The target is a NIPSNAP domain-containing protein from Alphaproteobacteria.

Target sequence: MIIDHRTYTVRHGHMKQYLEQFERVALPIQLRHLGKFIGSFVSDIGPQNQVVHIWAYDDITDRETRRANMAADPEWQAFLTLNAGSFVAQENKILKPTTFTKL

Starting nanobody, numbered sequentially along the chain: EVQLLESGGGEVQPGGSLRLSCAASGFTLSDYIMSWYRQAPGKQREWVSIIALDVVRYYAESVKGRFTISRDNAKNTLYLQMSSLRAEDTAVYYCARLGLDYSKEYGEAKRYWGQGTLVTVKP

The predicted pose of the binder on its target:
Amino acid sequence: MIIDHRTYTVRHGHMKQYLEQFERVALPIQLRHLGKFIGSFVSDIGPQNQVVHIWAYDDITDRETRRANMAADPEWQAFLTLNAGSFVAQENKILKPTTFTKL
Amino acid sequence: EVQLLESGGGEVQPGGSLRLSCAASGFTLSDYIMSWYRQAPGKQREWVSIIALDVVRYYAESVKGRFTISRDNAKNTLYLQMSSLRAEDTAVYYCARLGLDYSKEYGEAKRYWGQGTLVTVKP
């Protein structure tokens, strides 16, 4: 099992619109293609305008296959067009769960 | 309750035109991605066209330039204008919305389908 920890910096003043579009459009599409949705979190204190999306997969091959399937989905391509310009930065980390993590 | 009701199917000659309608209830159609799919006999259901909120329209290569997706927000209705119809366009056409299923504990994704409307292109 691997964890894809994705951090996006949303353009200032656009977080509410982004979160609404993510819930209504992006997340349903991603749930059909990606691995296990662990959660989504917004920065409250610290770096502002950040959202974190966390997904679990069996391994790197599983992640790459599922993401390729999503990239080919016309519904996802439509979301990418809708979401264009929403992010000013993004990063991700691929993590391993600790032995005491229950997912 | 989310409901989708397709209408406007029928028999048509090659080169003819039809307008399909999908009346939506239980949600505001303009807030979601809406799609048309079709299923020919013995074939897998395939994507035809998509409209994203108000601003993005995509088409399958096989229908590009012949089909137009649109909507009427006042009637909460999705449309597919089909022109230059061909025998290979014969299928049951489905309206679809993709959204979260809040009736499940974990908010699973659910695609909502209409009952379909049959389009037959005759020789």

The structures and binding effects described here are all predicted by computation, and none is measured.

The first candidate mutates I to K at position 33, in the binder's CDR1, and ranks far worse than the starting design, which remains the reference (the best design so far). I33 rests against target V25 and E75, while the mutant cannot be placed reliably. Lysine could in principle pair with E75, but burying its charge beside V25 probably costs too much.

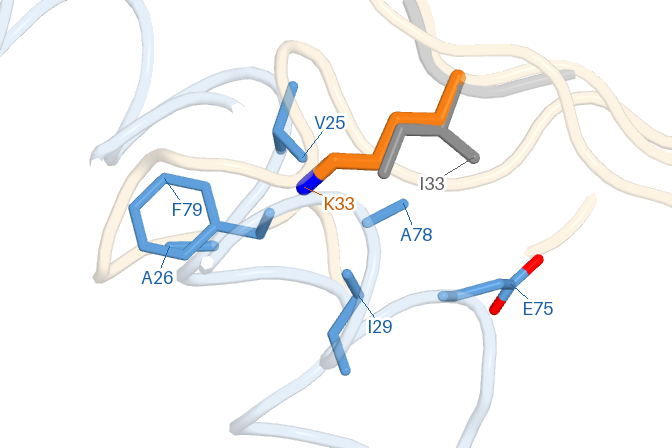
I to K at position 33 is overlaid on the reference pose near target V25 and E75, with the old side chain gray, the new one orange and target residues blue. Dashes in these pictures mark polar contacts in a single prediction; the text counts only contacts that most of the models share.

Combining I to Y at position 33 with Y to H at position 102, in CDR3, is strongly disfavored by the calculation. In the reference, Y102 hydrogen-bonds to target E23. The candidate has no dependable binding mode, which could reflect crowding at position 33, loss of that bond, or both.

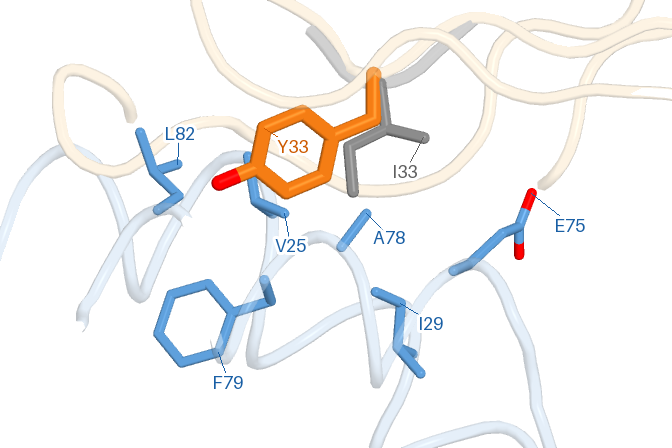
I to Y at position 33 is overlaid on the reference pose among target V25, E75 and F79.

With L to D at position 98, in CDR3, the predicted effect is strongly negative. L98 lies against target P28, I29 and R32, and no trustworthy complex emerges with aspartate. The nearby arginine apparently cannot compensate for putting a short, charged side chain on a largely nonpolar patch.

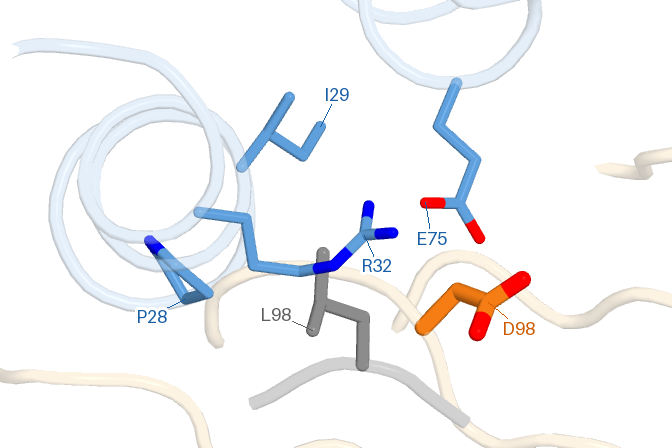
L to D at position 98 is superimposed on the reference pose beside target P28, I29 and R32.

The CDR2 mutation V to P at position 56 is predicted to bind far worse. V56 touches target A78 and T81, whereas the mutant's placement is uncertain. Proline restricts the backbone and removes its amide hydrogen, so it may distort this part of the loop.

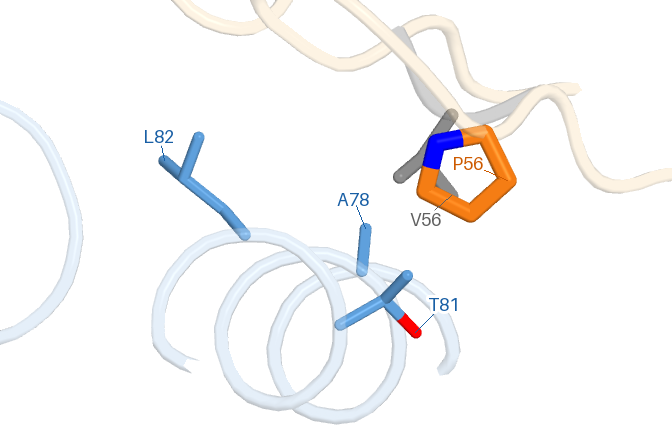
V to P at position 56 is laid onto the reference pose near target A78, T81 and L82.

Mutating Y to W at position 32, in CDR1, makes the modelled interaction much weaker. Y32 leans on target R24. Tryptophan often stacks well on arginine, yet this candidate finds no convincing orientation, perhaps because the larger ring does not fit.

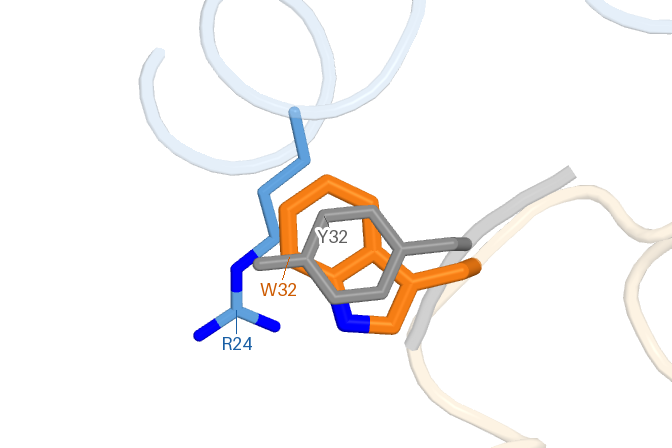
Y to W at position 32 is shown with target R24.

Next door in CDR1, D to Y at position 31 ranks better. D31 both touches target R24 and forms a salt bridge with it. Y31 gives up the bridge but keeps the packing, and binder A52 gains contact with target L82. A ring against the arginine may be worth more than a charge pair that competes with water. This candidate becomes the reference.

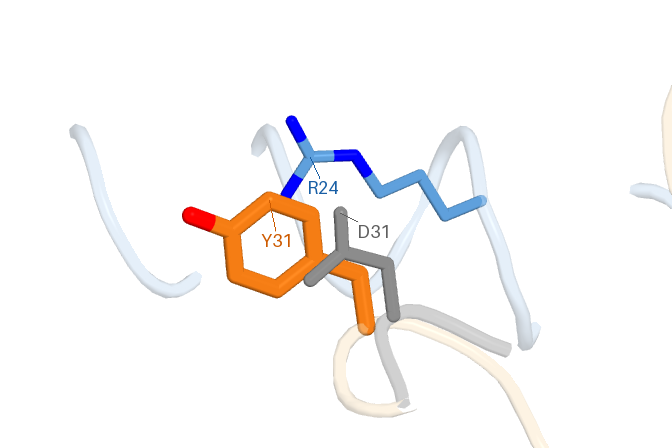
D to Y at position 31 appears beside target R24.

The calculation strongly disfavors R to Q at position 111, in CDR3. R111 forms a salt bridge with target E75 while sitting near the like charge of target R32. Neutral glutamine would remove both attraction and repulsion, and the lack of a reliable pose suggests that the attraction matters more.

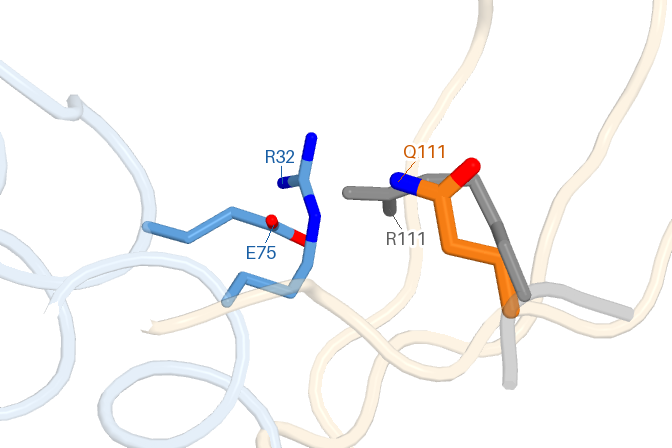
R to Q at position 111 is overlaid on the reference pose with target R32 and E75.

The candidate with V to T at position 55, in CDR2, ranks about the same and is not carried forward. Neither side chain makes lasting contact with the target, which probably explains why exchanging a methyl for a hydroxyl matters so little.

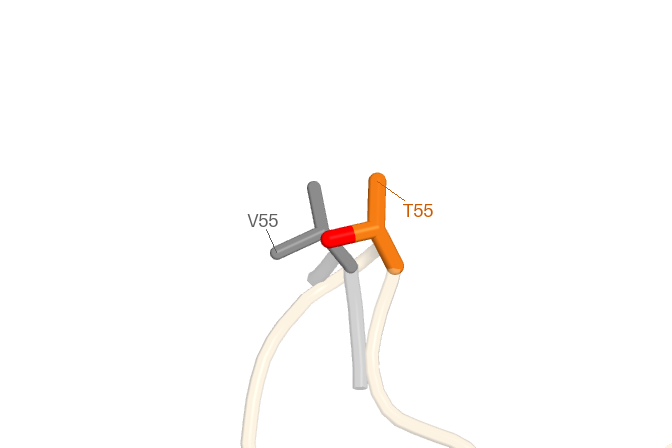
V to T at position 55 is shown with no target residue near enough to draw.

Changing I to E at position 50, in CDR2, has a large negative predicted effect. I50 sits against target P74 and E75, and the mutant cannot be positioned with confidence. Glutamate would replace nonpolar packing with a negative charge next to E75, a likely source of repulsion.

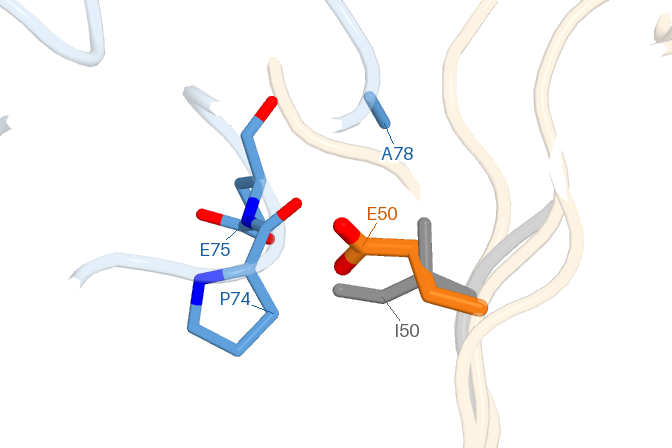
I to E at position 50 is drawn with target P74, E75 and A78.

A candidate carrying I to N at position 33 is predicted to bind far worse. The isoleucine's contacts with target V25 and E75 give way to a poorly defined complex. Asparagine is neither charged nor bulky, so losing hydrophobic surface may be enough to disrupt this site.

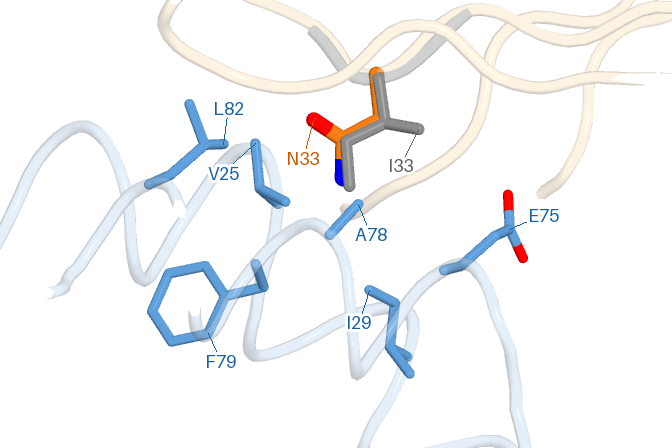
I to N at position 33 is superimposed on the reference pose near target V25, I29 and E75.

Together, A to Y at position 52 in CDR2 and G to I at position 107 in CDR3 make the modelled interaction stronger. A52 reaches only target L82, whereas Y52 spans V25, A78, F79 and L82. Binder position 107 grazes target L31 before and after, and binder L100 gains contact with target E23. Filling the hydrophobic patch with tyrosine is a plausible explanation, but neither mutation is tested alone. Both enter the reference.

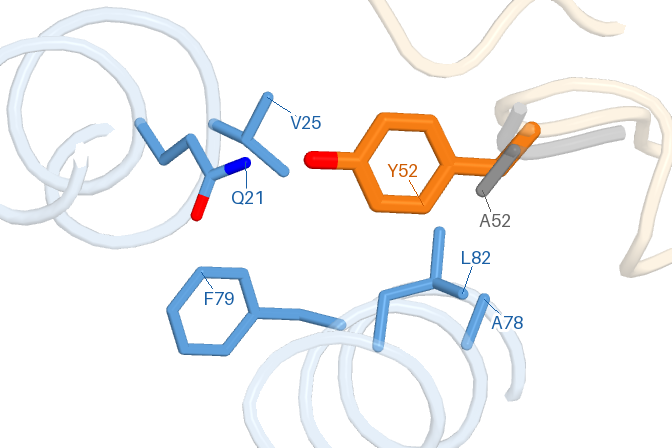
A to Y at position 52 is shown among target V25, A78, F79 and L82.

The mutation I to V at position 33 ranks far worse. Valine still meets target V25 but no longer reaches E75. Binder Y32, I50 and Y52 also lose their respective contacts with target R24, P74 and F79, although binder Y37 gains a hydrogen bond to E75. Removing a single carbon seems to unsettle the surrounding interface, suggesting that shape matters here as well as hydrophobicity.

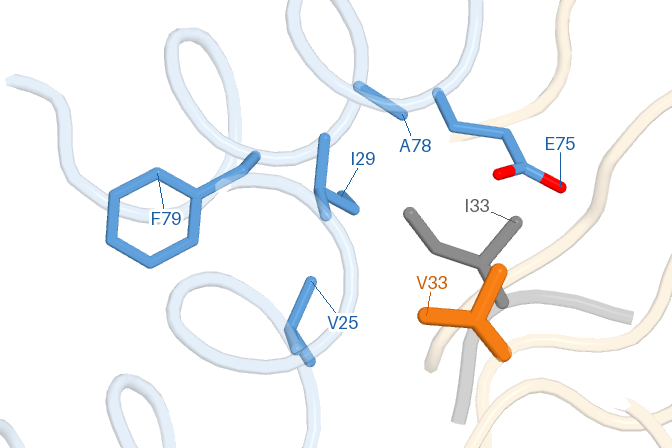
I to V at position 33 appears with target V25, E75 and F79.

The calculation favors L to G at position 53, in CDR2, and the reference takes on this mutation. Leucine presses against target L82, while glycine only brushes it. The contacts do not explain the gain, though glycine might give the loop more freedom to accommodate the neighboring Y52.

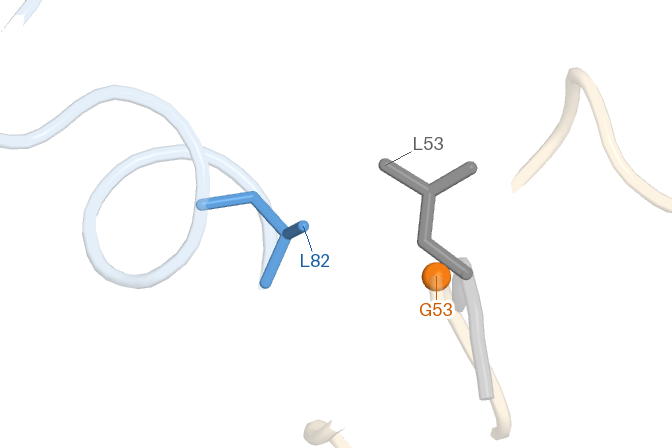
L to G at position 53 is drawn beside target L82.

Pairing Y to E at position 58, in CDR2, with L to Y at position 98 makes the modelled interaction much weaker. Y58 lies along target Q77 and A78 and hydrogen-bonds to T81, while E58 holds no stable contact. Y98 keeps target P28 and R32, trades I29 for E75 and adds a hydrogen bond to R32. Meanwhile, target E75 gains a hydrogen bond from binder S35 but loses its salt bridge with binder R111. Either mutation could be responsible for the decline.

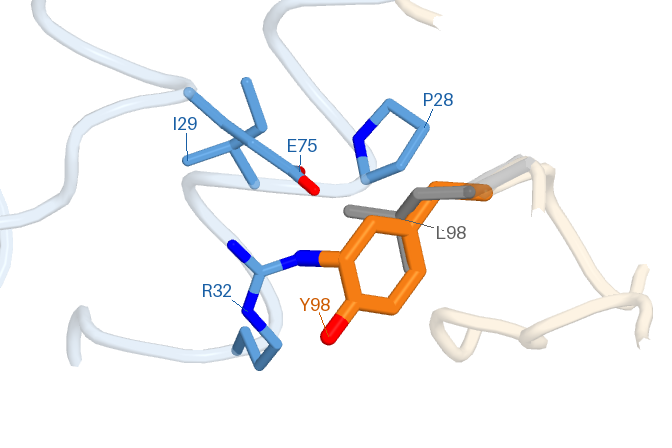
L to Y at position 98 is shown with target P28, I29, R32 and E75.

For E to V at position 108, in CDR3, the predicted effect is strongly negative. Both side chains merely skim target L31, so the local contacts offer no explanation. Elsewhere, binder Y52 loses target A78 and F79, and binder S35 gains a hydrogen bond to target E75, hinting at a shift in how the nanobody sits.

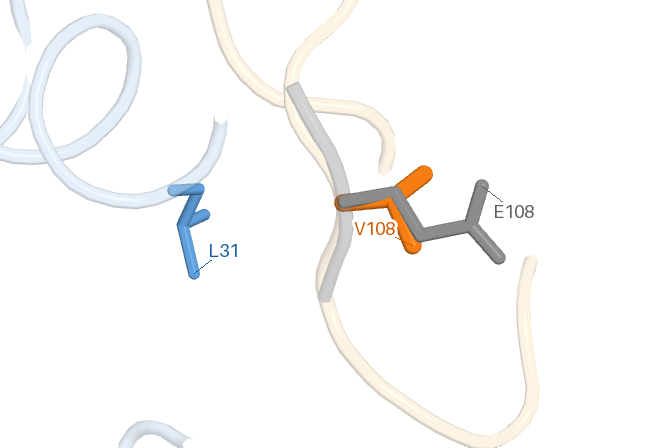
E to V at position 108 appears next to target L31.

The candidate that joins Y to L at position 58 with E to V at position 108 ranks far worse. L58 retains target A78 but gives up Q77 and the hydrogen bond to T81. V108 remains in marginal contact with target L31, and binder Y52 again loses target A78 and F79. Since the mutation at position 108 is strongly disfavored alone, the cost of the leucine is unclear.

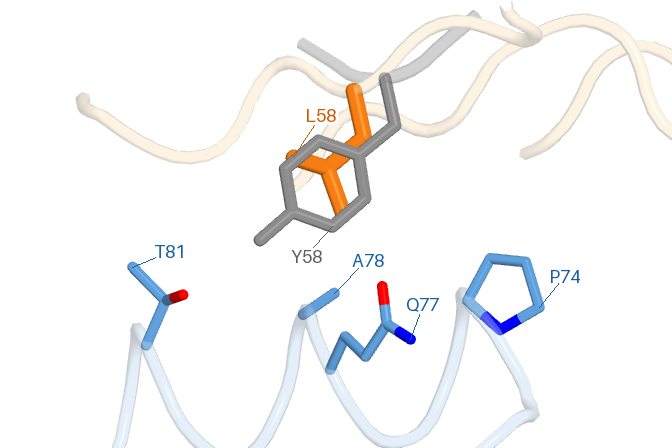
Y to L at position 58 is drawn with target Q77, A78 and T81.

Mutating Y to L at position 31 leaves predicted binding essentially unchanged, and the reference keeps Y31. Leucine also rests against target R24 and adds a backbone hydrogen bond to it. An aromatic ring therefore seems unnecessary here, provided the side chain offers enough nonpolar surface.

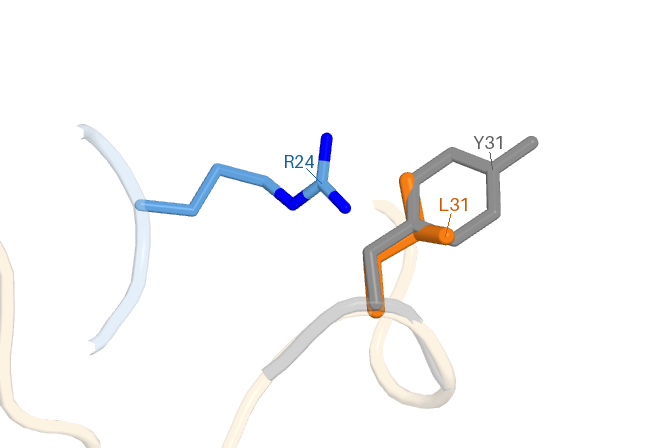
Y to L at position 31 is shown beside target R24.

The best design overall carries D to Y at position 31, A to Y at position 52, L to G at position 53 and G to I at position 107. It ranks far better than the start, and its interface is predicted with confidence.

Final sequence: EVQLLESGGGEVQPGGSLRLSCAASGFTLSYYIMSWYRQAPGKQREWVSIIYGDVVRYYAESVKGRFTISRDNAKNTLYLQMSSLRAEDTAVYYCARLGLDYSKEYIEAKRYWGQGTLVTVKP

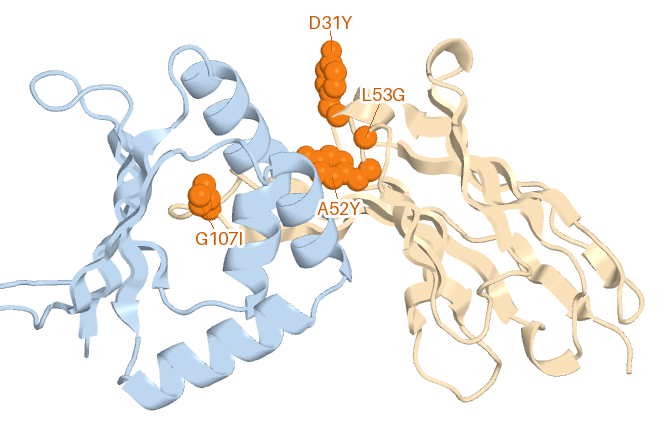
The whole final complex shows the target in pale blue and the binder in pale orange, with side chains that differ from the start as orange spheres.

Against this mostly helical site, the predictions favor closely fitted nonpolar side chains. Binder position 33, against target V25 and E75, prefers isoleucine to every alternative tried, even valine. Around it, the calculation favors I50 on target P74 and E75, V56 on target A78, T81 and L82, and L98 on target P28, I29 and R32. Y52 and I107 are favored as a pair, with Y52 covering target V25, A78, F79 and L82, and I107 reaching target L27 and F37 in the final model. Next to Y52, glycine is preferred to leucine at position 53. Target R24 is best matched by tyrosine or leucine at binder position 31 and tyrosine at 32.

The favored designs also keep polar links from binder R111 to target E75, Y58 to target T81 and Y102 to target E23, although only R111 is tested alone. The predictions argue against charge at binder positions 33, 50 and 98, tryptophan at 32, proline at 56 and glutamine at 111. Position 55 tolerates threonine, but valine at 108 is strongly disfavored, so having little contact with the target does not always make a position free to change.